How does a small protein hold on to a surface made largely of loops, where aromatic and aliphatic side chains mingle with polar groups? Burying the oily parts displaces water favorably, but any polar group buried with them needs a new partner. That is the problem posed by this fibronectin type-III domain-containing protein from Verrucomicrobiota.

Target sequence: MLDLSISGDQVYVNWGWQGYSAFLDQCELQVDRADSKGFVMLAIDTTPGYTDTQPFPSAPAKWTYQAIYRVADNRVGQWSNAVSIAVGV

Starting 86-residue minibinder: GIINVNLGGRNLEIPVKLPGLTEKTINAAIEAAKEALKEEPSASSFKKAVKYLKKAAKKYGLSKKEYKVAYTFLKMLFAFMFANAQ

Co-folded model of the target and the binder:
Amino acid sequence: MLDLSISGDQVYVNWGWQGYSAFLDQCELQVDRADSKGFVMLAIDTTPGYTDTQPFPSAPAKWTYQAIYRVADNRVGQWSNAVSIAVGV
Amino acid sequence: GIINVNLGGRNLEIPVKLPGLTEKTINAAIEAAKEALKEEPSASSFKKAVKYLKKAAKKYGLSKKEYKVAYTFLKMLFAFMFANAQ
């Protein structure tokens, strides 16, 4: 589900509806920025793709992303596999 | 709450927070989903499910408000069927 890349100085989170937009409303994205806070809310998005605008740290870190679809105010299905990307330096 | 439903030979436990969800709206949505999911969840089968839901809405006497709730729950049924197929 999730694919990550570096676009300029930012992480791009490539997500999509997988052809099932007819019965899905939103995609909830979360990120763990390796700062001992665990996964935190990044966005609730309705259009495929998301640019994480958080500036990279001055030291190398691994940021991990996960997603779940939503219908109305309800998470549906399962969290995606968590996917990580190296950032910083 | 959690709603337990059998669809497509699978048992689903659906955690749901949906105001106005009643036995009537649940039954209408489940009936529509069972008719449509004789094939896999898809945009096409969801379109069929909506047609069946309109019929079930008349059968169960759903108001306009109740139909909207049943429609949303139908979306959730399809979403959970899709996720469990992954």

All structures and binding effects here are computed predictions, not experimental measurements. Each candidate is made from the incumbent, the best design so far, and compared with it. Mutations are always in the binder.

What do tyrosine in place of Pro41 and valine in place of Lys75 do?

Result: Predicted binding is greatly reduced. Pro41, in a loop, only grazes the target, but Lys75 in helix 3 lies against target Phe23 and Val71 and forms a salt bridge with target Asp25. Valine cannot pair with that acid, a possible cause, though the candidate has no reliable pose to inspect.

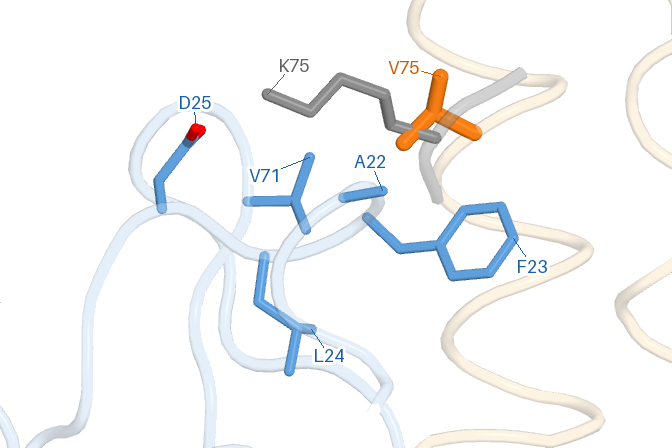
Valine in place of Lys75 near target Phe23, Asp25 and Val71, with the old side chain gray, the new orange and target residues blue. Here and below, any dashes link polar atoms that lie close in one sampled model; the text goes by what most predictions agree on, which may be fewer bonds.

How do methionine in place of Ala79 and glutamine in place of Phe82 fare?

Result: The candidate is far inferior by the score and cannot be placed with confidence. In the incumbent, Ala79 meets target Val76, and Phe82 meets target Tyr20, Phe23 and Tyr69. Crowding at 79 or losing the ring at 82 could be responsible.

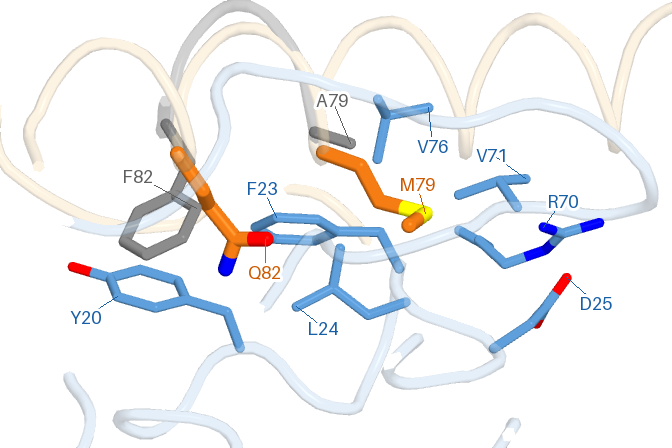
Methionine 79 and glutamine 82, laid onto the earlier pose, near target Tyr20, Phe23 and Val76.

What about alanine in place of Lys75 and histidine in place of Phe78?

Result: Predicted affinity is much lower, and the pose is uncertain. Both original residues touch target Phe23. Alanine also removes the charge facing target Asp25, while histidine makes position 78 more polar.

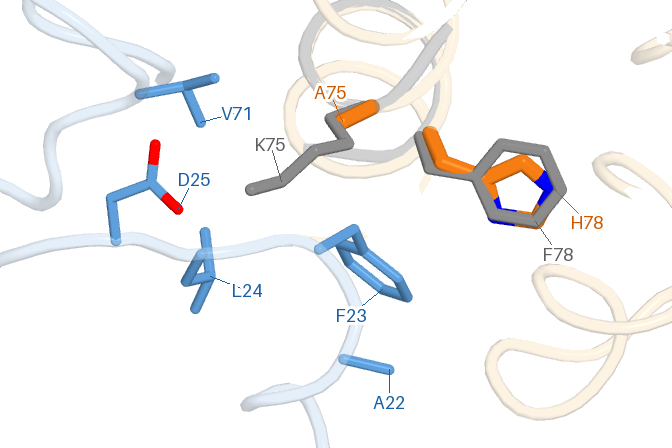
Alanine 75 and histidine 78, laid onto the earlier pose, near target Phe23 and Asp25.

What happens with tryptophan in place of Phe80?

Result: The modelled interface improves greatly, and this candidate becomes the incumbent. Both rings rest on target Val76 and Gly77, while binder Ala83 loses its contact with that glycine. Glycine leaves the backbone accessible, and the broader indole probably covers it better.

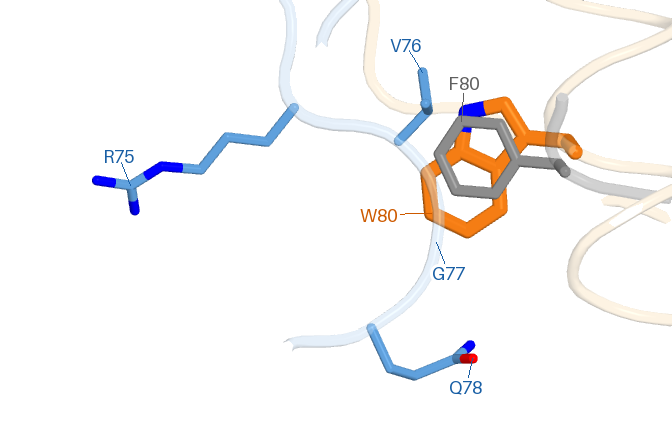
Tryptophan in place of Phe80 beside target Val76 and Gly77.

How does the complex respond to tyrosine in place of Phe46 and tryptophan in place of Met76?

Result: The pair is predicted to destabilize it severely. Position 46, in helix 2, still meets target Ala22 and Phe23, and position 76, in helix 3, still meets target Val71 and Asn74. The pose shifts, however, perhaps to accommodate the added bulk.

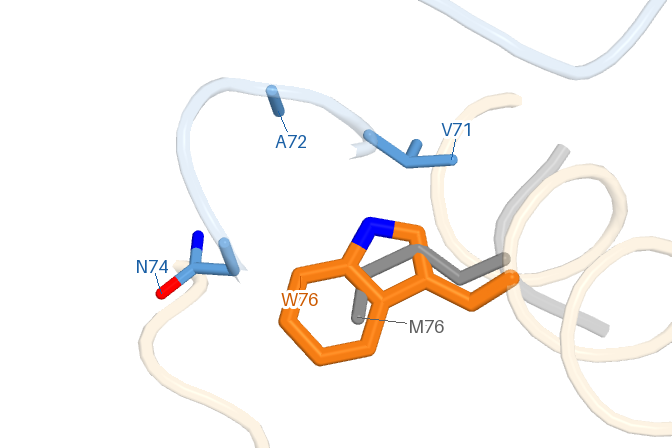
Tryptophan in place of Met76 beside target Val71 and Asn74.

What does phenylalanine in place of Ala79 do?

Result: Predicted binding is reduced. The ring reaches beyond target Val76 to Phe23, Leu24 and Gly77, but binder Phe82 loses target Tyr20 and Phe23. A large residue here seems to gain contact at a neighbor's expense.

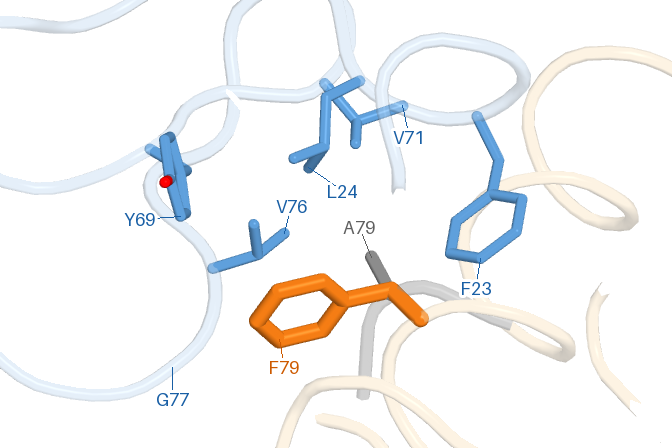
Phenylalanine in place of Ala79 among target Phe23, Leu24, Val76 and Gly77.

What follows from valine in place of Phe78 and leucine in place of Ala83?

Result: Predicted affinity is about the same, so the incumbent stays. Valine still touches target Phe23, suggesting that a ring is optional at 78. Leucine, in the loop after helix 3, reaches target Tyr20, Tyr69, Val76 and Gly77, where alanine only brushed the glycine. A gain and a loss could be cancelling.

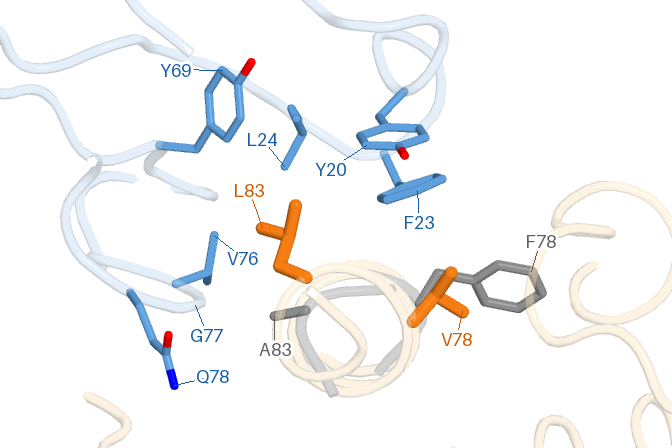
Valine 78 and leucine 83 near target Tyr20, Phe23, Tyr69 and Val76.

How do arginine in place of Phe46 and leucine in place of Lys75 compare?

Result: The modelled interface deteriorates sharply. The pose shifts, and leucine keeps target Phe23 but loses Val71 and the salt bridge to Asp25. Arginine brings a charge against nonpolar target Ala22 and Phe23, so either mutation could be costly.

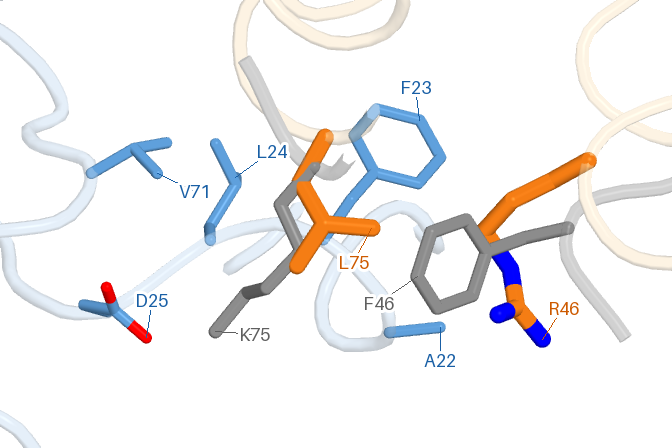
Arginine 46 and leucine 75 near target Ala22, Phe23 and Asp25.

What about glutamine in place of Met81 and serine in place of Ala85?

Result: The candidate is superior by the score, and both mutations carry forward. Neither position, in helix 3 and the tail respectively, touches the target steadily before or after. More polar side chains may suit solvent exposure, but the contacts do not explain the gain.

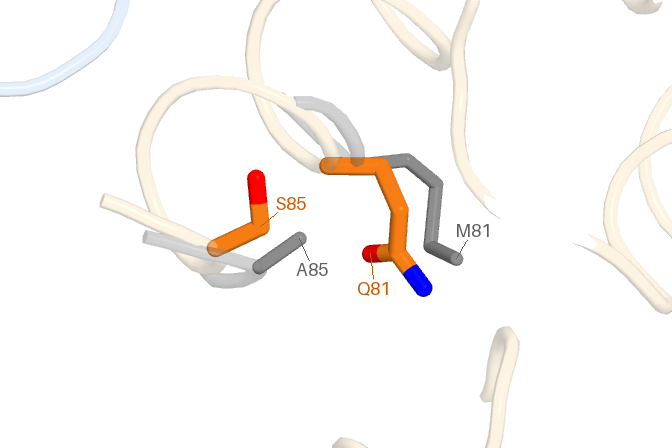
Glutamine 81 and serine 85, with no target residue close enough to draw.

What do aspartate in place of Glu40 and isoleucine in place of Met76 change?

Result: Predicted binding is essentially unchanged, and neither is kept. Loop position 40 has no steady target contact either way. Isoleucine retains target Val71 and Asn74 and adds Val76, so another aliphatic residue appears to fit.

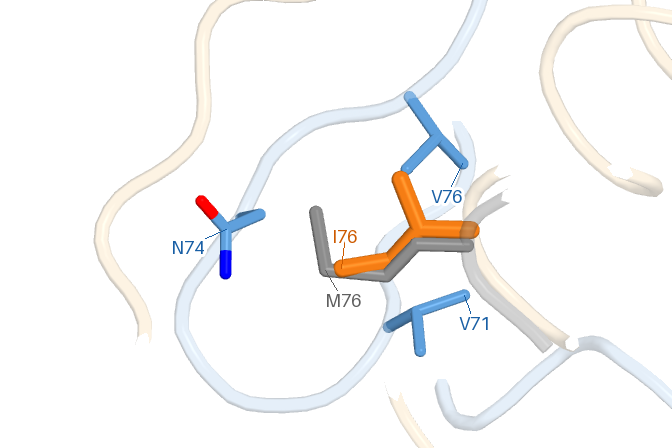
Isoleucine in place of Met76 beside target Val71, Asn74 and Val76.

How do phenylalanine in place of Val16 and phenylalanine in place of Met76 fare?

Result: Predicted affinity is far lower. Position 16, in strand 2, now presses against target Asn74, which it previously skimmed. Phe76 adds target Val76, but binder Trp80 loses target Gly77. Isoleucine reached that valine too, so the rings' bulk is a likelier problem.

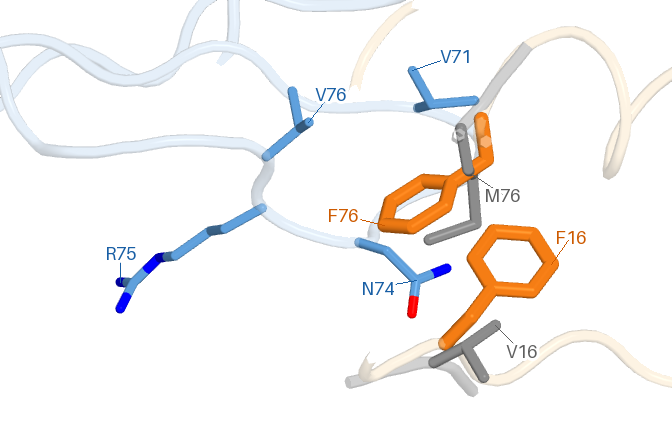
Phenylalanines 16 and 76 near target Val71, Asn74 and Val76.

What happens with asparagine in place of Phe46 and glutamine in place of Ala83?

Result: The candidate is much inferior by the score. Asparagine keeps target Ala22 but loses Phe23, while glutamine settles against target Gly77. Giving up ring-to-ring contact is a plausible cost, though not an isolated one.

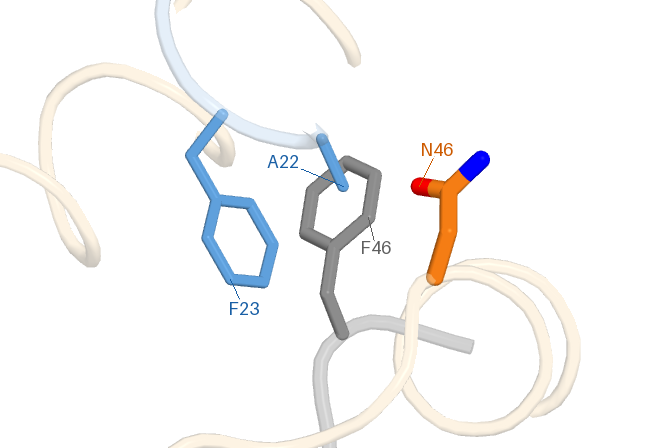
Asparagine in place of Phe46 beside target Ala22 and Phe23.

What do tyrosine in place of Phe46 and glutamine in place of Trp80 do?

Result: Predicted binding is strongly reduced. Tyrosine retains target Ala22 and Phe23. Glutamine trades the indole's cover of target Val76 and Gly77 for a hydrogen bond to that glycine's backbone. This looks a poor exchange, although the tyrosine may contribute.

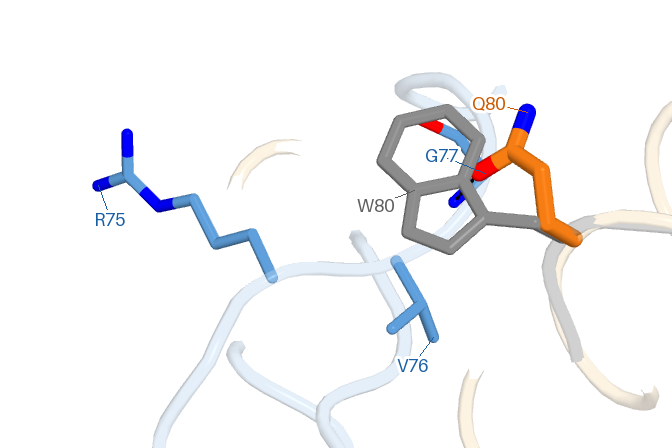
Glutamine in place of Trp80 beside target Val76 and Gly77.

What about serine in place of Pro41 and arginine in place of Lys75?

Result: Predicted affinity holds about level, leaving the incumbent in place. Serine gives up proline's faint contact with target Tyr20 and Phe23. Arginine loses target Val71, keeps Phe23 and the Asp25 salt bridge, and hydrogen-bonds to the backbone of target Ala22 and Leu24. Set against the uncharged replacements, this suggests that positive charge matters here.

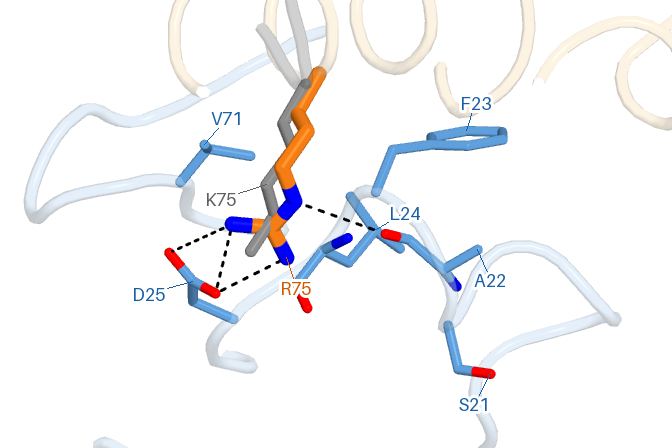
Arginine in place of Lys75 near target Ala22, Phe23, Leu24 and Asp25.

What does lysine in place of Ser44 change?

Result: Predicted binding is about unchanged, and the mutation is dropped. Neither side chain at this helix 2 position steadily touches the target, so the charge probably finds no partner there.

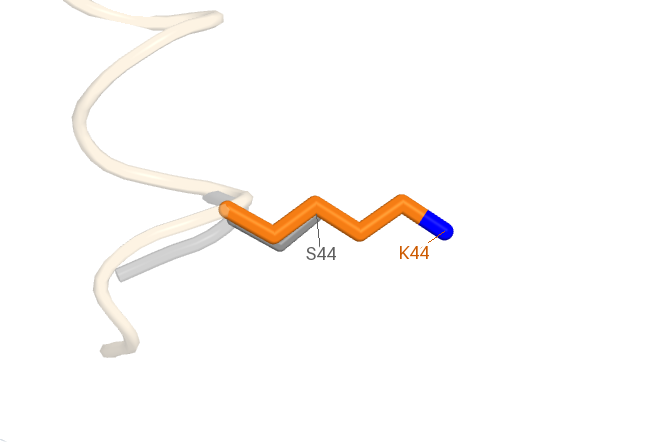
Lysine in place of Ser44, with no target residue close enough to draw.

How do aspartate in place of Glu40 and leucine in place of Gln86 compare?

Result: The pair is predicted to stabilize the complex, giving a new incumbent. The terminal glutamine had no steady target contact. Leucine nestles among target Trp15, Cys27, Ala67, Ile68 and Tyr69, and its backbone hydrogen-bonds to that of target Met1. Binder Ala43 also gains target Tyr20 and Phe23. Since Asp40 makes no steady contact, hydrophobic anchoring of the tail is the likelier explanation, though it is not tested alone.

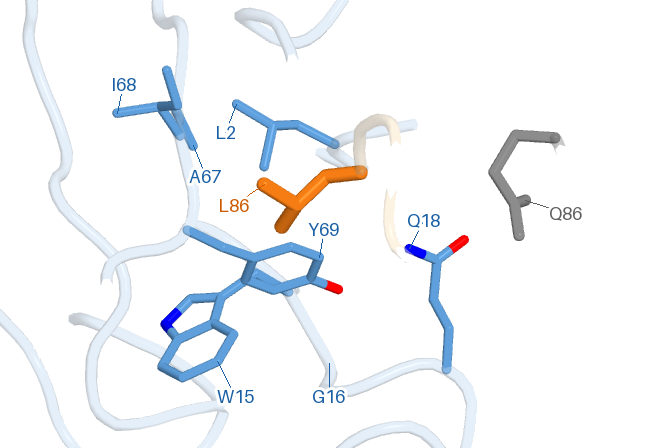
Leucine in place of Gln86 near target Trp15, Ala67, Ile68 and Tyr69, with the old binder laid onto the new pose.

What follows from methionine in place of Phe46 and isoleucine in place of Phe82?

Result: The modelled interface deteriorates greatly. Both positions keep their target partners, but binder Ala43 loses target Phe23, and binder Ala83 loses target Leu24 and Tyr69. Flat rings may fit this aromatic patch better than aliphatic chains.

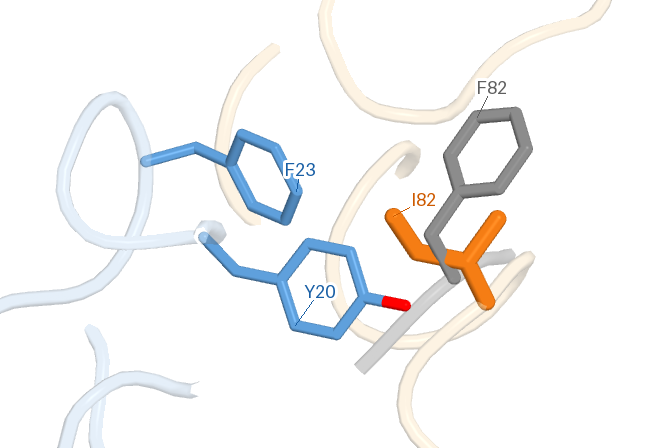
Isoleucine in place of Phe82 beside target Tyr20 and Phe23.

What do phenylalanine in place of Ala83 and asparagine in place of Ser85 do?

Result: Predicted affinity is much lower. Ser85 by now touches target Gln78 and hydrogen-bonds through its backbone to target Gln18, and asparagine preserves both interactions. Position 83 loses target Leu24, binder Phe82 loses target Tyr20 and Phe23, and binder Leu86 loses target Trp15. The new ring may be displacing its neighbors.

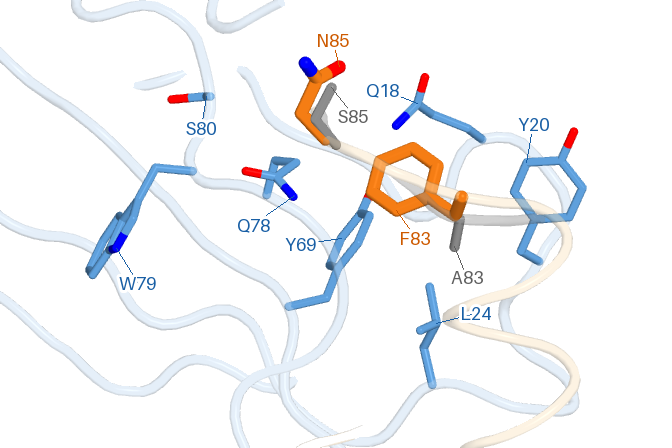
Phenylalanine 83 and asparagine 85 near target Gln18, Tyr20, Tyr69 and Gln78.

What happens with isoleucine in place of Leu86?

Result: The candidate is about equal by the score, so leucine stays. Isoleucine loses target Trp15 and Cys27 but keeps Ala67, Ile68, Tyr69 and the backbone bond to Met1, which apparently suffice.

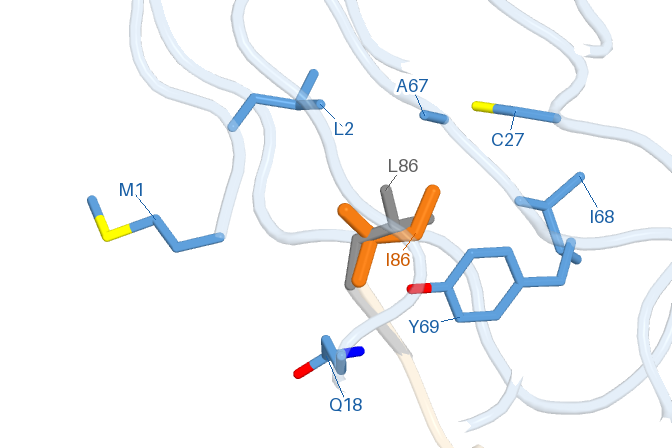
Isoleucine in place of Leu86 near target Met1, Ala67, Ile68 and Tyr69.

The best design overall carries Asp40, Trp80, Gln81, Ser85 and Leu86. It is far superior to the start by the score, and its interface is modelled with confidence.

Final sequence: GIINVNLGGRNLEIPVKLPGLTEKTINAAIEAAKEALKEDPSASSFKKAVKYLKKAAKKYGLSKKEYKVAYTFLKMLFAWQFANSL

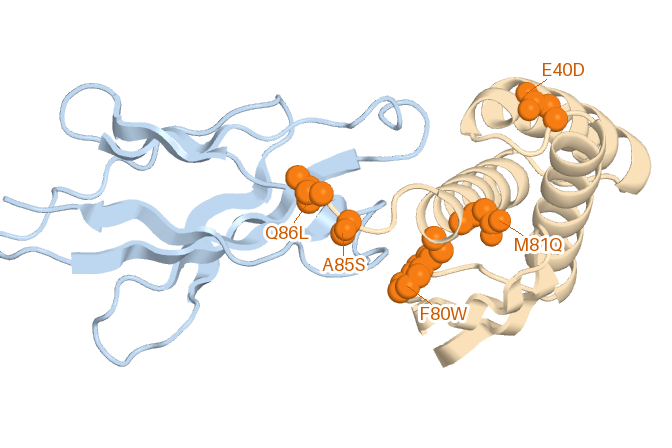
The final complex, with the target pale blue, the binder pale orange and side chains that differ from the start as orange spheres.

The predictions favor a largely hydrophobic binder face with a positive charge at its edge. They favor tryptophan at 80 over target Val76 and Gly77, the clearest single gain, and leucine or isoleucine at 86 against target Ala67, Ile68 and Tyr69. Evidence from paired mutations points to phenylalanines at 46 and 82 around target Phe23, lysine or arginine at 75 for target Asp25, methionine or isoleucine at 76, and a nonpolar residue at 78. Alanine suits 79 and 83, and polar residues suit 81 and 85.

The predictions discourage rings at binder positions 76, 79 and 83, loss of the charge at 75, and polar replacements for the aromatic anchors. Above all, they disfavor added bulk that wins new contacts by dislodging established ones.